The target is an acyl carrier protein from Chromatiaceae.

Target sequence: MPDLDPILLRTLKLSDPAQLEGLRLGDIPTWDSLSHMELILAIETAYDLRLSGDEIADMTSITAIRALISAKIGAAAG

Starting nanobody, numbered sequentially along its chain: QVQLVESGGGLVQAGGSLRLSCAASGASFGLDSITWFRQAPGKEREFVAAVRFVRGELTYLPSVKGRFTISRDNAKNTVYLQMSSLKPEDTAVYYCGGLEIDRSPPPRPYIYWGQGTQVTVSS

Computed backbone of the complex, before any changes:
Amino acid sequence: MPDLDPILLRTLKLSDPAQLEGLRLGDIPTWDSLSHMELILAIETAYDLRLSGDEIADMTSITAIRALISAKIGAAAG
Amino acid sequence: QVQLVESGGGLVQAGGSLRLSCAASGASFGLDSITWFRQAPGKEREFVAAVRFVRGELTYLPSVKGRFTISRDNAKNTVYLQMSSLKPEDTAVYYCGGLEIDRSPPPRPYIYWGQGTQVTVSS
């Protein structure tokens, strides 16, 4: 199971996982539309997932992304 | 809703050139970047090139740098991918995509993809 944190840190050009705490889309300049597209693709590749437009629209924060991925992985078992 | 339409694909001999177009239309031109991706059968989607509109920043996949050029025509709301020195391994469906962020709190991202255009490079 790939770890989500390395993907987030790499894509957003961050080095400390603590920087992810409470972070929302647009809070830092390295998290813009292009890097968000890169993040979506990296997640889809790492977890072998396809994210819908509705799911992508809910990817508004680190907390929301973690919840989405957790739900998608759990749904795949059911 | 933003609509993206690719054109310009086709069959070309190795060493040849093609220019792909990504035309944007819709109620909002809130896109601040356009990205080209490609996907060959049985392969993962691969980033090819991107342009950020405000700063004009260009980014390329290392294997296409020097062969492909991304550019934008603001007047036509179109982004181009000029492909030169094409190789058989460049064969793929090429997609343009963009992500628009609704600025209402909380910001919400909306992704848009074109339908794809086939590029086939024969040896």

All structures and binding effects described here come from computational prediction rather than measurement.

## Round 1: S33L

The binder's S33, in CDR1, hydrogen-bonds to the target's own S33. What happens if leucine takes its place?

Prediction: S33L is deleterious, and the complex can no longer be modelled with confidence. Leucine's side chain cannot hydrogen-bond, which may matter in this setting. The starting sequence remains the working design.

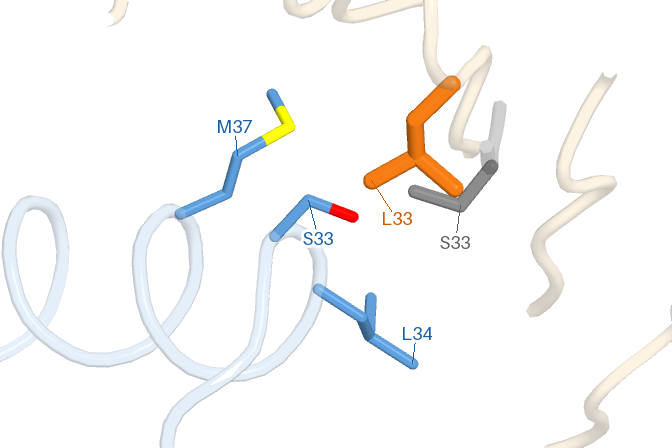
S33L near target S33, L34 and M37, with the old side chain in gray, the new one in orange and target residues in blue. These views use one predicted model apiece and draw its polar contacts as dashes; a bond that most other predictions lack is treated as absent in the text.

## Round 2: P107L

In CDR3, P107 only grazes the target's L25 and T60. How does leucine compare?

Prediction: The substitution is neutral and is not kept. L107 rests against target L25, but this hydrophobic contact apparently adds too little to matter.

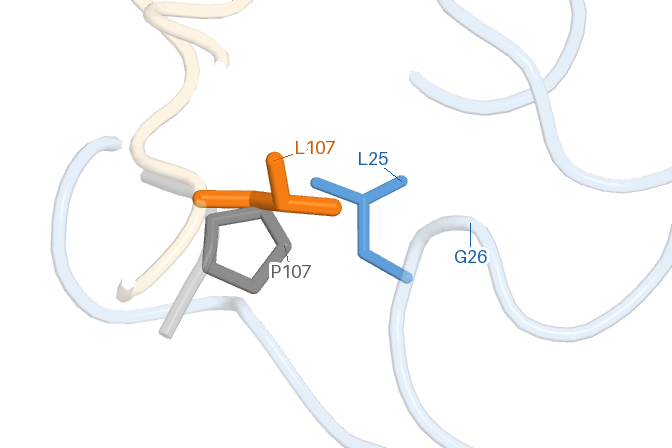
P107L beside target L25 and G26.

## Round 3: S33D

What if the binder's S33, the hydrogen-bond partner of target S33, becomes aspartate?

Prediction: S33D is strongly deleterious, with no reliable binding arrangement, and is discarded. A negative charge may be poorly tolerated beside the target's hydrophobic L34 and M37, not far from its acidic D32.

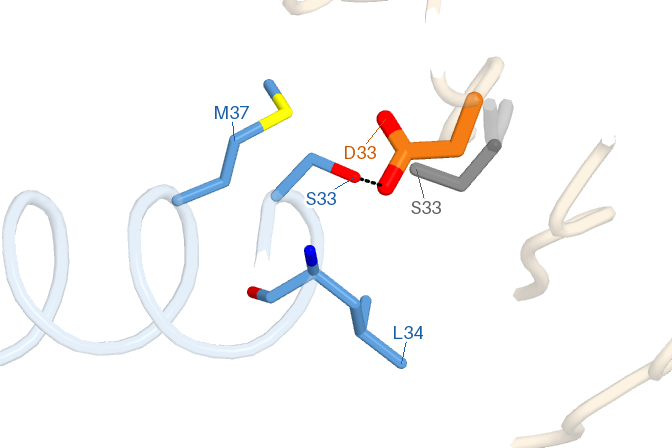
S33D with target S33, L34 and M37.

## Round 4: R52D

R52, in CDR2, forms a salt bridge with target D32 and lies against target L34. What does reversing its charge do?

Prediction: R52D is beneficial and enters the working design. D52 still touches target L34, though it now sits near the like charge of target D32. The binder's R55 takes over the salt bridge, its S33 reaches target L34, and its P109 gains a backbone hydrogen bond with target A57. Meanwhile, binder D32 loses a hydrogen bond to target S33, and binder L99 leaves target M37. The benefit probably comes from this wider rearrangement, since two neighboring acids would ordinarily repel.

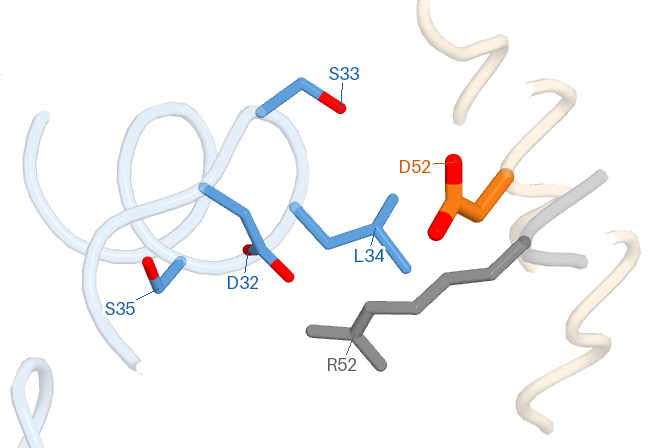
R52D with target D32, S33, L34 and S35.

## Round 5: S33L

With D52 in place, the binder's S33 both hydrogen-bonds to target S33 and touches target L34. How does leucine fare in this setting?

Prediction: The effect is deleterious, so serine stays. L33 contacts the target's S33, L34 and M37, and the binder's E44 and T59 reach target T45 and L34, respectively. However, the hydrogen bond is gone, binder R45 leaves target L41, and binder D52 leaves target L34. In this background, the new packing may not repay those losses.

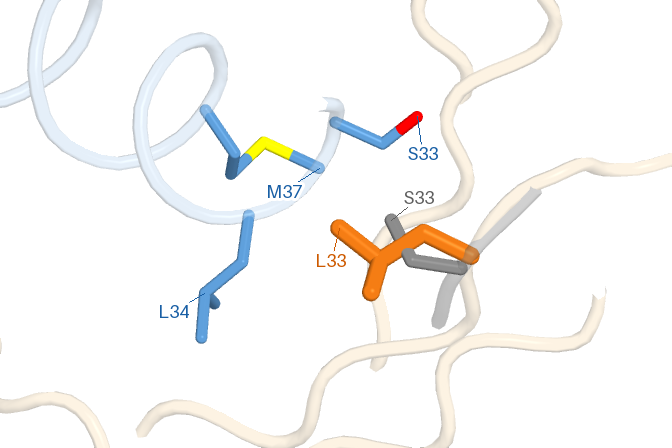
S33L against target S33, L34 and M37.

## Round 6: S33G and T35P

In CDR1, S33 engages target S33 and L34, while T35 lies against target M37. What follows when they become glycine and proline, respectively?

Prediction: Together they are strongly deleterious, leave the binding mode uncertain and are dropped. Glycine removes a side chain, while proline restricts the backbone and removes an amide hydrogen. Either could unsettle CDR1, and their effects cannot be separated.

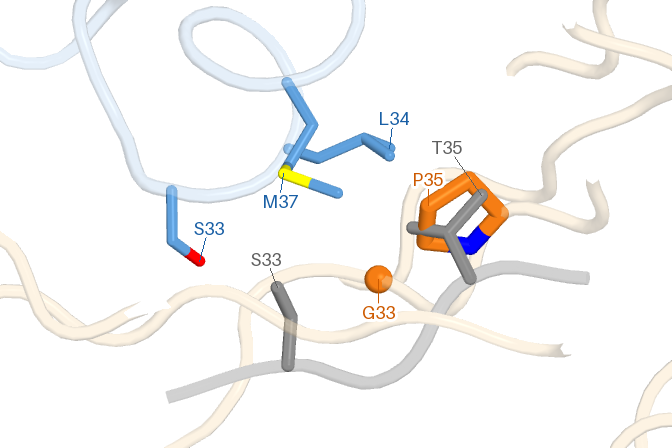
S33G and T35P near target S33, L34 and M37.

## Round 7: D32R and V51F

The binder's D32, in CDR1, touches target S33, and its V51, in CDR2, only brushes target L34. What is the effect of arginine at 32 together with phenylalanine at 51?

Prediction: This pair is strongly deleterious and is not retained. No dependable model of the complex emerges. The charge reversal might disturb CDR1, or the bulky ring might distort the base of CDR2, but neither is tested alone.

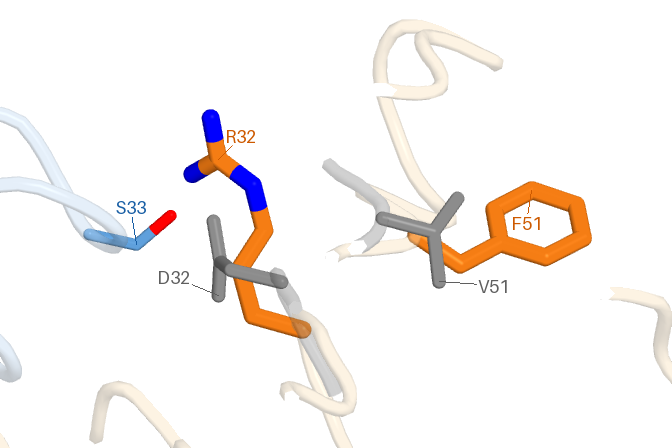
D32R and V51F, shown with target S33.

## Round 8: I111L

I111, in CDR3, sits against the target's M37 and I56. Does it matter if it becomes its isomer, leucine?

Prediction: I111L is neutral, and the working design keeps isoleucine. L111 preserves both contacts and adds target I40, while binder P109 reaches target M59. This hydrophobic patch seems to accept either shape of a similarly sized side chain.

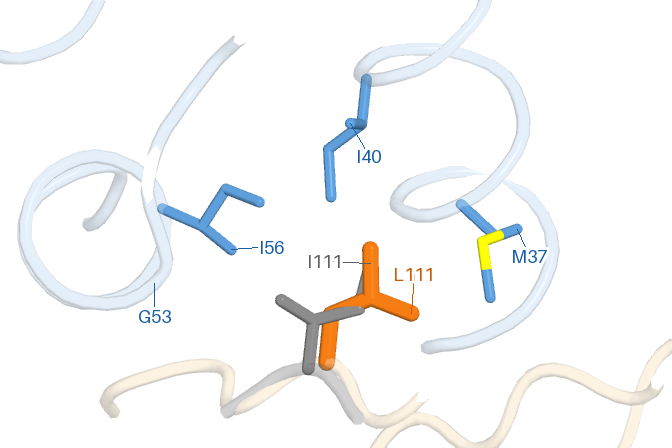
I111L among target M37, I40, G53 and I56.

## Round 9: L99Y

CDR3's L99 rests on target S33 and H36. What does tyrosine do here?

Prediction: Tyrosine is deleterious and is set aside. It adds target M37 to those contacts, and the binder's F37, F47 and P109 reach target E38, L34 and T60, respectively. But binder S33 leaves target L34, and binder R45 moves away from the like-charged target R50 while losing its salt bridge with target E44. The larger ring may shift the whole nanobody, at the cost of a distant charge pair.

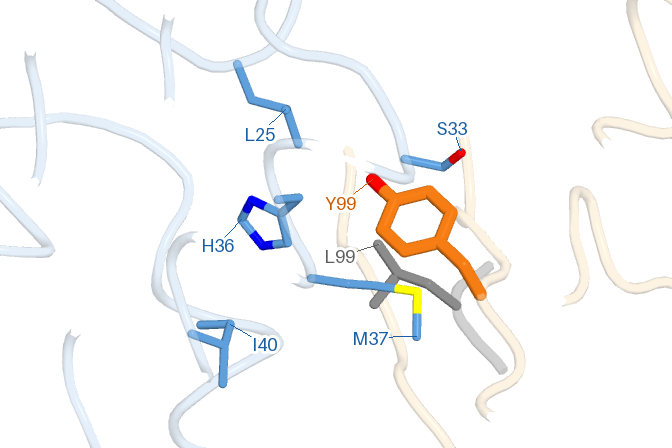
L99Y with target L25, S33, H36, M37 and I40.

## Round 10: P109L

P109, in CDR3, touches the target's L25, H36, I56 and A57, and its backbone hydrogen-bonds to that of A57. How does the interface respond to leucine?

Prediction: P109L proves deleterious, so proline remains. L109 keeps the backbone bond and trades packing on target A57 for M59 and T60. Elsewhere, binder Y110 leaves target A57 and binder R45 leaves target L41. The longer side chain may push neighboring parts of the binder out of position.

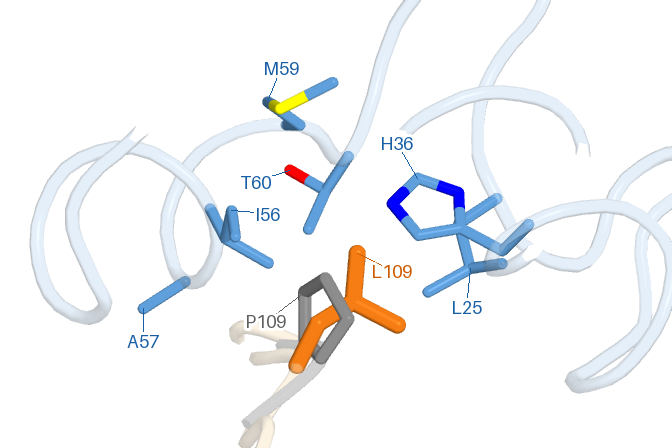
P109L among target L25, H36, I56, A57, M59 and T60.

## Round 11: T59I

T59, in CDR2, makes only glancing contact with target L34. What changes with isoleucine?

Prediction: The result is neutral, and threonine is retained. I59 settles against target L34, and binder E44 reaches target T45. Isoleucine suits a leucine neighbor chemically, but this contact may be too peripheral to make a difference.

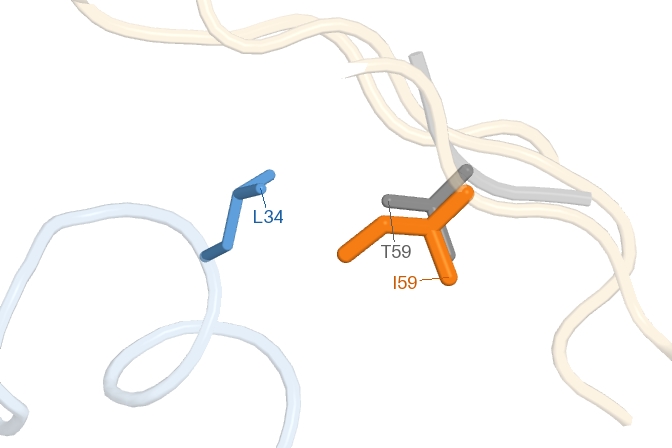
T59I beside target L34.

## Round 12: P109Y

The binder's P109 still lies among target L25, H36, I56 and A57, with its backbone bonded to A57. What if it becomes tyrosine?

Prediction: P109Y is strongly deleterious and is discarded, with no trustworthy placement of the binder. Taken with the leucine result, this suggests there is little room for bulk where CDR3 approaches the target's backbone.

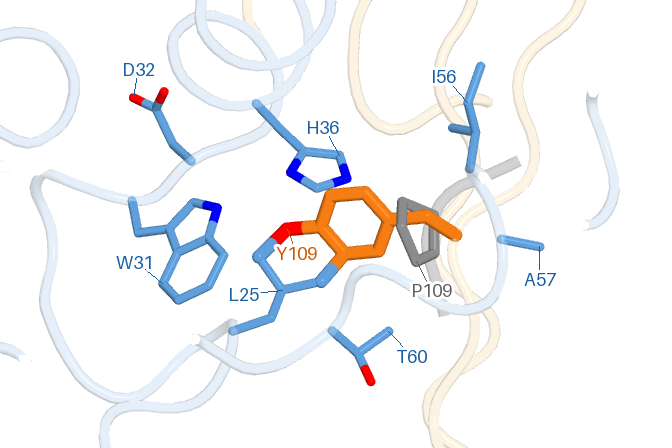
P109Y with target L25, W31, D32, H36, I56, A57 and T60.

## Round 13: P107L and P109A

In the working design, P107 touches target L25, while P109 contacts target L25, H36, I56 and A57 and bonds to the A57 backbone. What happens when these CDR3 prolines become leucine and alanine, respectively?

Prediction: The combination is beneficial, and both substitutions join D52 in the working design. L107 lies against target R24, L25 and T60 and makes a backbone hydrogen bond to T60. A109 gives up proline's packing but keeps the bond to target A57. The binder's L99 and I111 reach target M37 and I40, respectively, and its R45 moves away from target R50.

Replacing both prolines may let the loop settle more comfortably. P107L was neutral in the starting sequence and P109A is never tested alone, so the credit belongs to the pair.

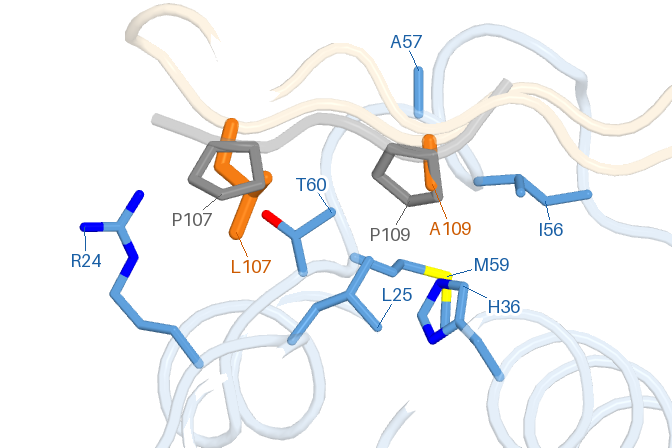
P107L and P109A with target R24, L25, H36, I56, A57, M59 and T60.

## Round 14: D32T

The binder's D32, in CDR1, now only skims target S33. What comes of replacing it with threonine?

Prediction: D32T is deleterious and is not carried forward. T32 is just as marginal a contact, but its neighbor, binder S33, loses both the hydrogen bond to target S33 and the contact with target L34. Binder A50 also leaves L34 as binder F47 reaches it. The aspartate may help by holding CDR1 in shape.

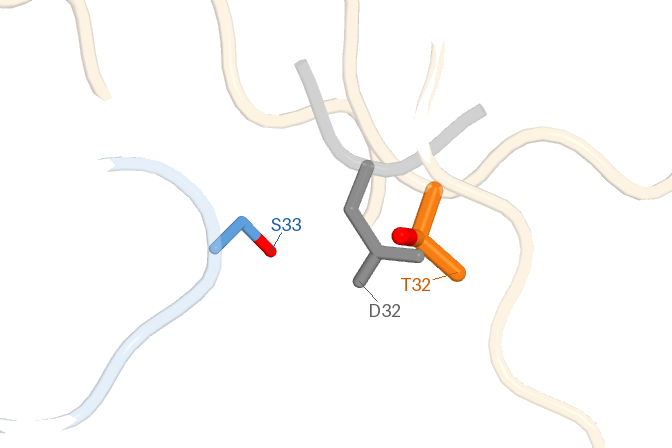
D32T near target S33.

## Round 15: S33L

The working design now carries D52, L107 and A109, and its S33 still hydrogen-bonds to target S33 and touches target L34. What does leucine do in this background?

Prediction: Here S33L is beneficial, and it becomes part of the working design. L33 covers target S33, L34 and M37, while the binder's F47 and T59 reach target L34. Binder F37 leaves target M37, and binder I101 leaves target S33.

Leucine touches the same residues as in round 5, so its own contacts do not explain the reversal. The only sequence differences are in CDR3, which may now position the binder so that hydrophobic packing outweighs the lost hydrogen bond.

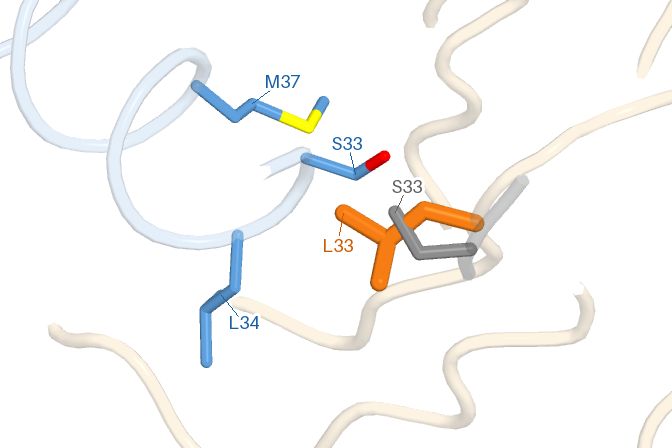
S33L alongside target S33, L34 and M37.

## Round 16: R108I and I111V

In CDR3, R108 touches target A57 and forms a salt bridge with target D58, while I111 meets target M37, I40 and I56. How does the design fare with isoleucine at 108 and valine at 111?

Prediction: These substitutions are strongly deleterious together, and neither is kept. I108 still touches target A57 but cannot form the salt bridge, and the shorter V111 misses target I40. Binder A50 and Y110 leave target L34 and A57, respectively, although binder I101 regains target S33. The lost charge pair and the reduced hydrophobic coverage could both contribute.

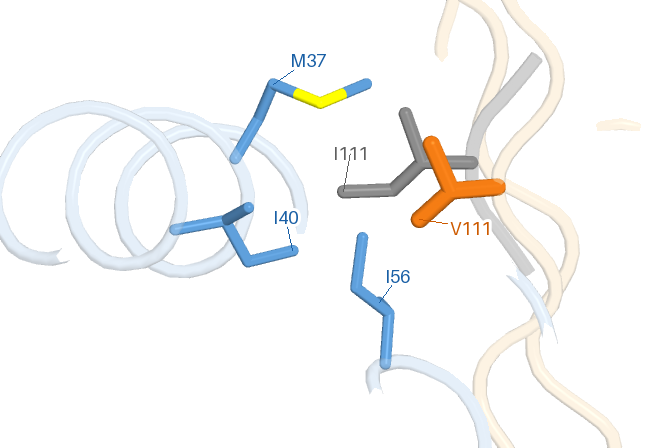
I111V with target M37, I40 and I56.

## Round 17: R55D and L99F

R55, in CDR2, forms a salt bridge with target D32 and hydrogen-bonds to the backbone of target P29. L99, in CDR3, touches target S33 and H36. What results from aspartate at 55 and phenylalanine at 99?

Prediction: The pair is deleterious, leaving the working design unchanged. D55 has no lasting contact with the target, while F99 adds target M37. Binder F37 reaches target L34, but binder A50 and T59 lose it. Losing arginine's interactions is a plausible cause, yet tyrosine at 99 was also unfavorable, so the ring may share responsibility.

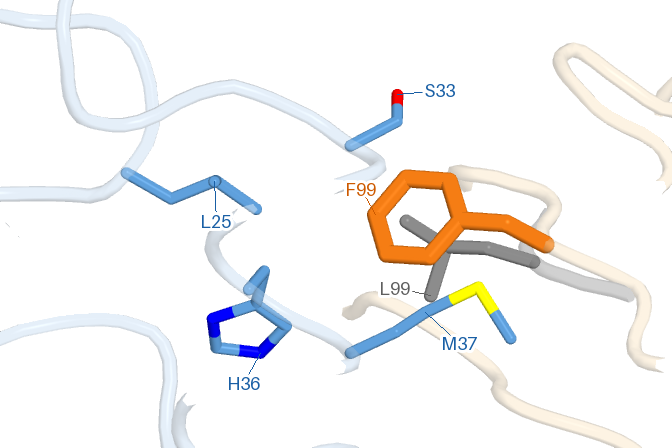
L99F with target L25, S33, H36 and M37.

## The final design

The best design carries S33L, R52D, P107L and P109A. It is predicted to bind far better than the starting nanobody, and its interface is modelled with confidence.

Final sequence: QVQLVESGGGLVQAGGSLRLSCAASGASFGLDLITWFRQAPGKEREFVAAVDFVRGELTYLPSVKGRFTISRDNAKNTVYLQMSSLKPEDTAVYYCGGLEIDRSPPLRAYIYWGQGTQVTVSS

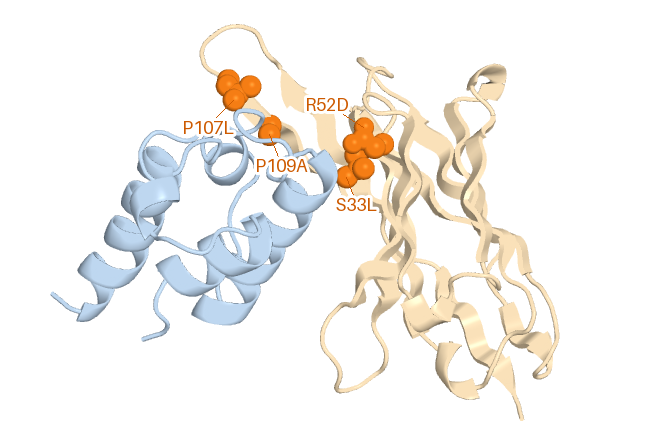
The final complex, with the target in pale blue, the binder in pale orange and the side chains that differ from the start as orange spheres.

## What this target wants

The predictions favor hydrophobic coverage of the target's L34, M37, I40, L41 and I56, supplied by the binder's L33, F37, F47, A50, I111 and W113. Isoleucine and leucine serve about equally at binder position 111. Leucine at 33 is favored over serine only once CDR3 has been changed.

Along CDR3, they favor leucine at 99 against target S33 and H36, and leucine at 107 paired with a small residue at 109. This arrangement allows backbone hydrogen bonds to target T60 and A57, while binder I101 and L107 cover target L25.

Around this core, the favored design pairs binder R45, R55 and R108 with target E44, D32 and D58, respectively, though no round isolates these arginines. Aspartate is preferred over arginine at binder position 52, where R55 can supply the salt bridge, and over threonine at 32.

The predictions argue against aspartate at binder position 33, bulky side chains at 109 and tyrosine at 99. More tentatively, they discourage glycine at 33 with proline at 35, arginine at 32 with phenylalanine at 51, and the paired substitutions that remove R55 or R108. Extra contacts alone do not ensure better predicted binding, and a substitution can change in value when another loop changes.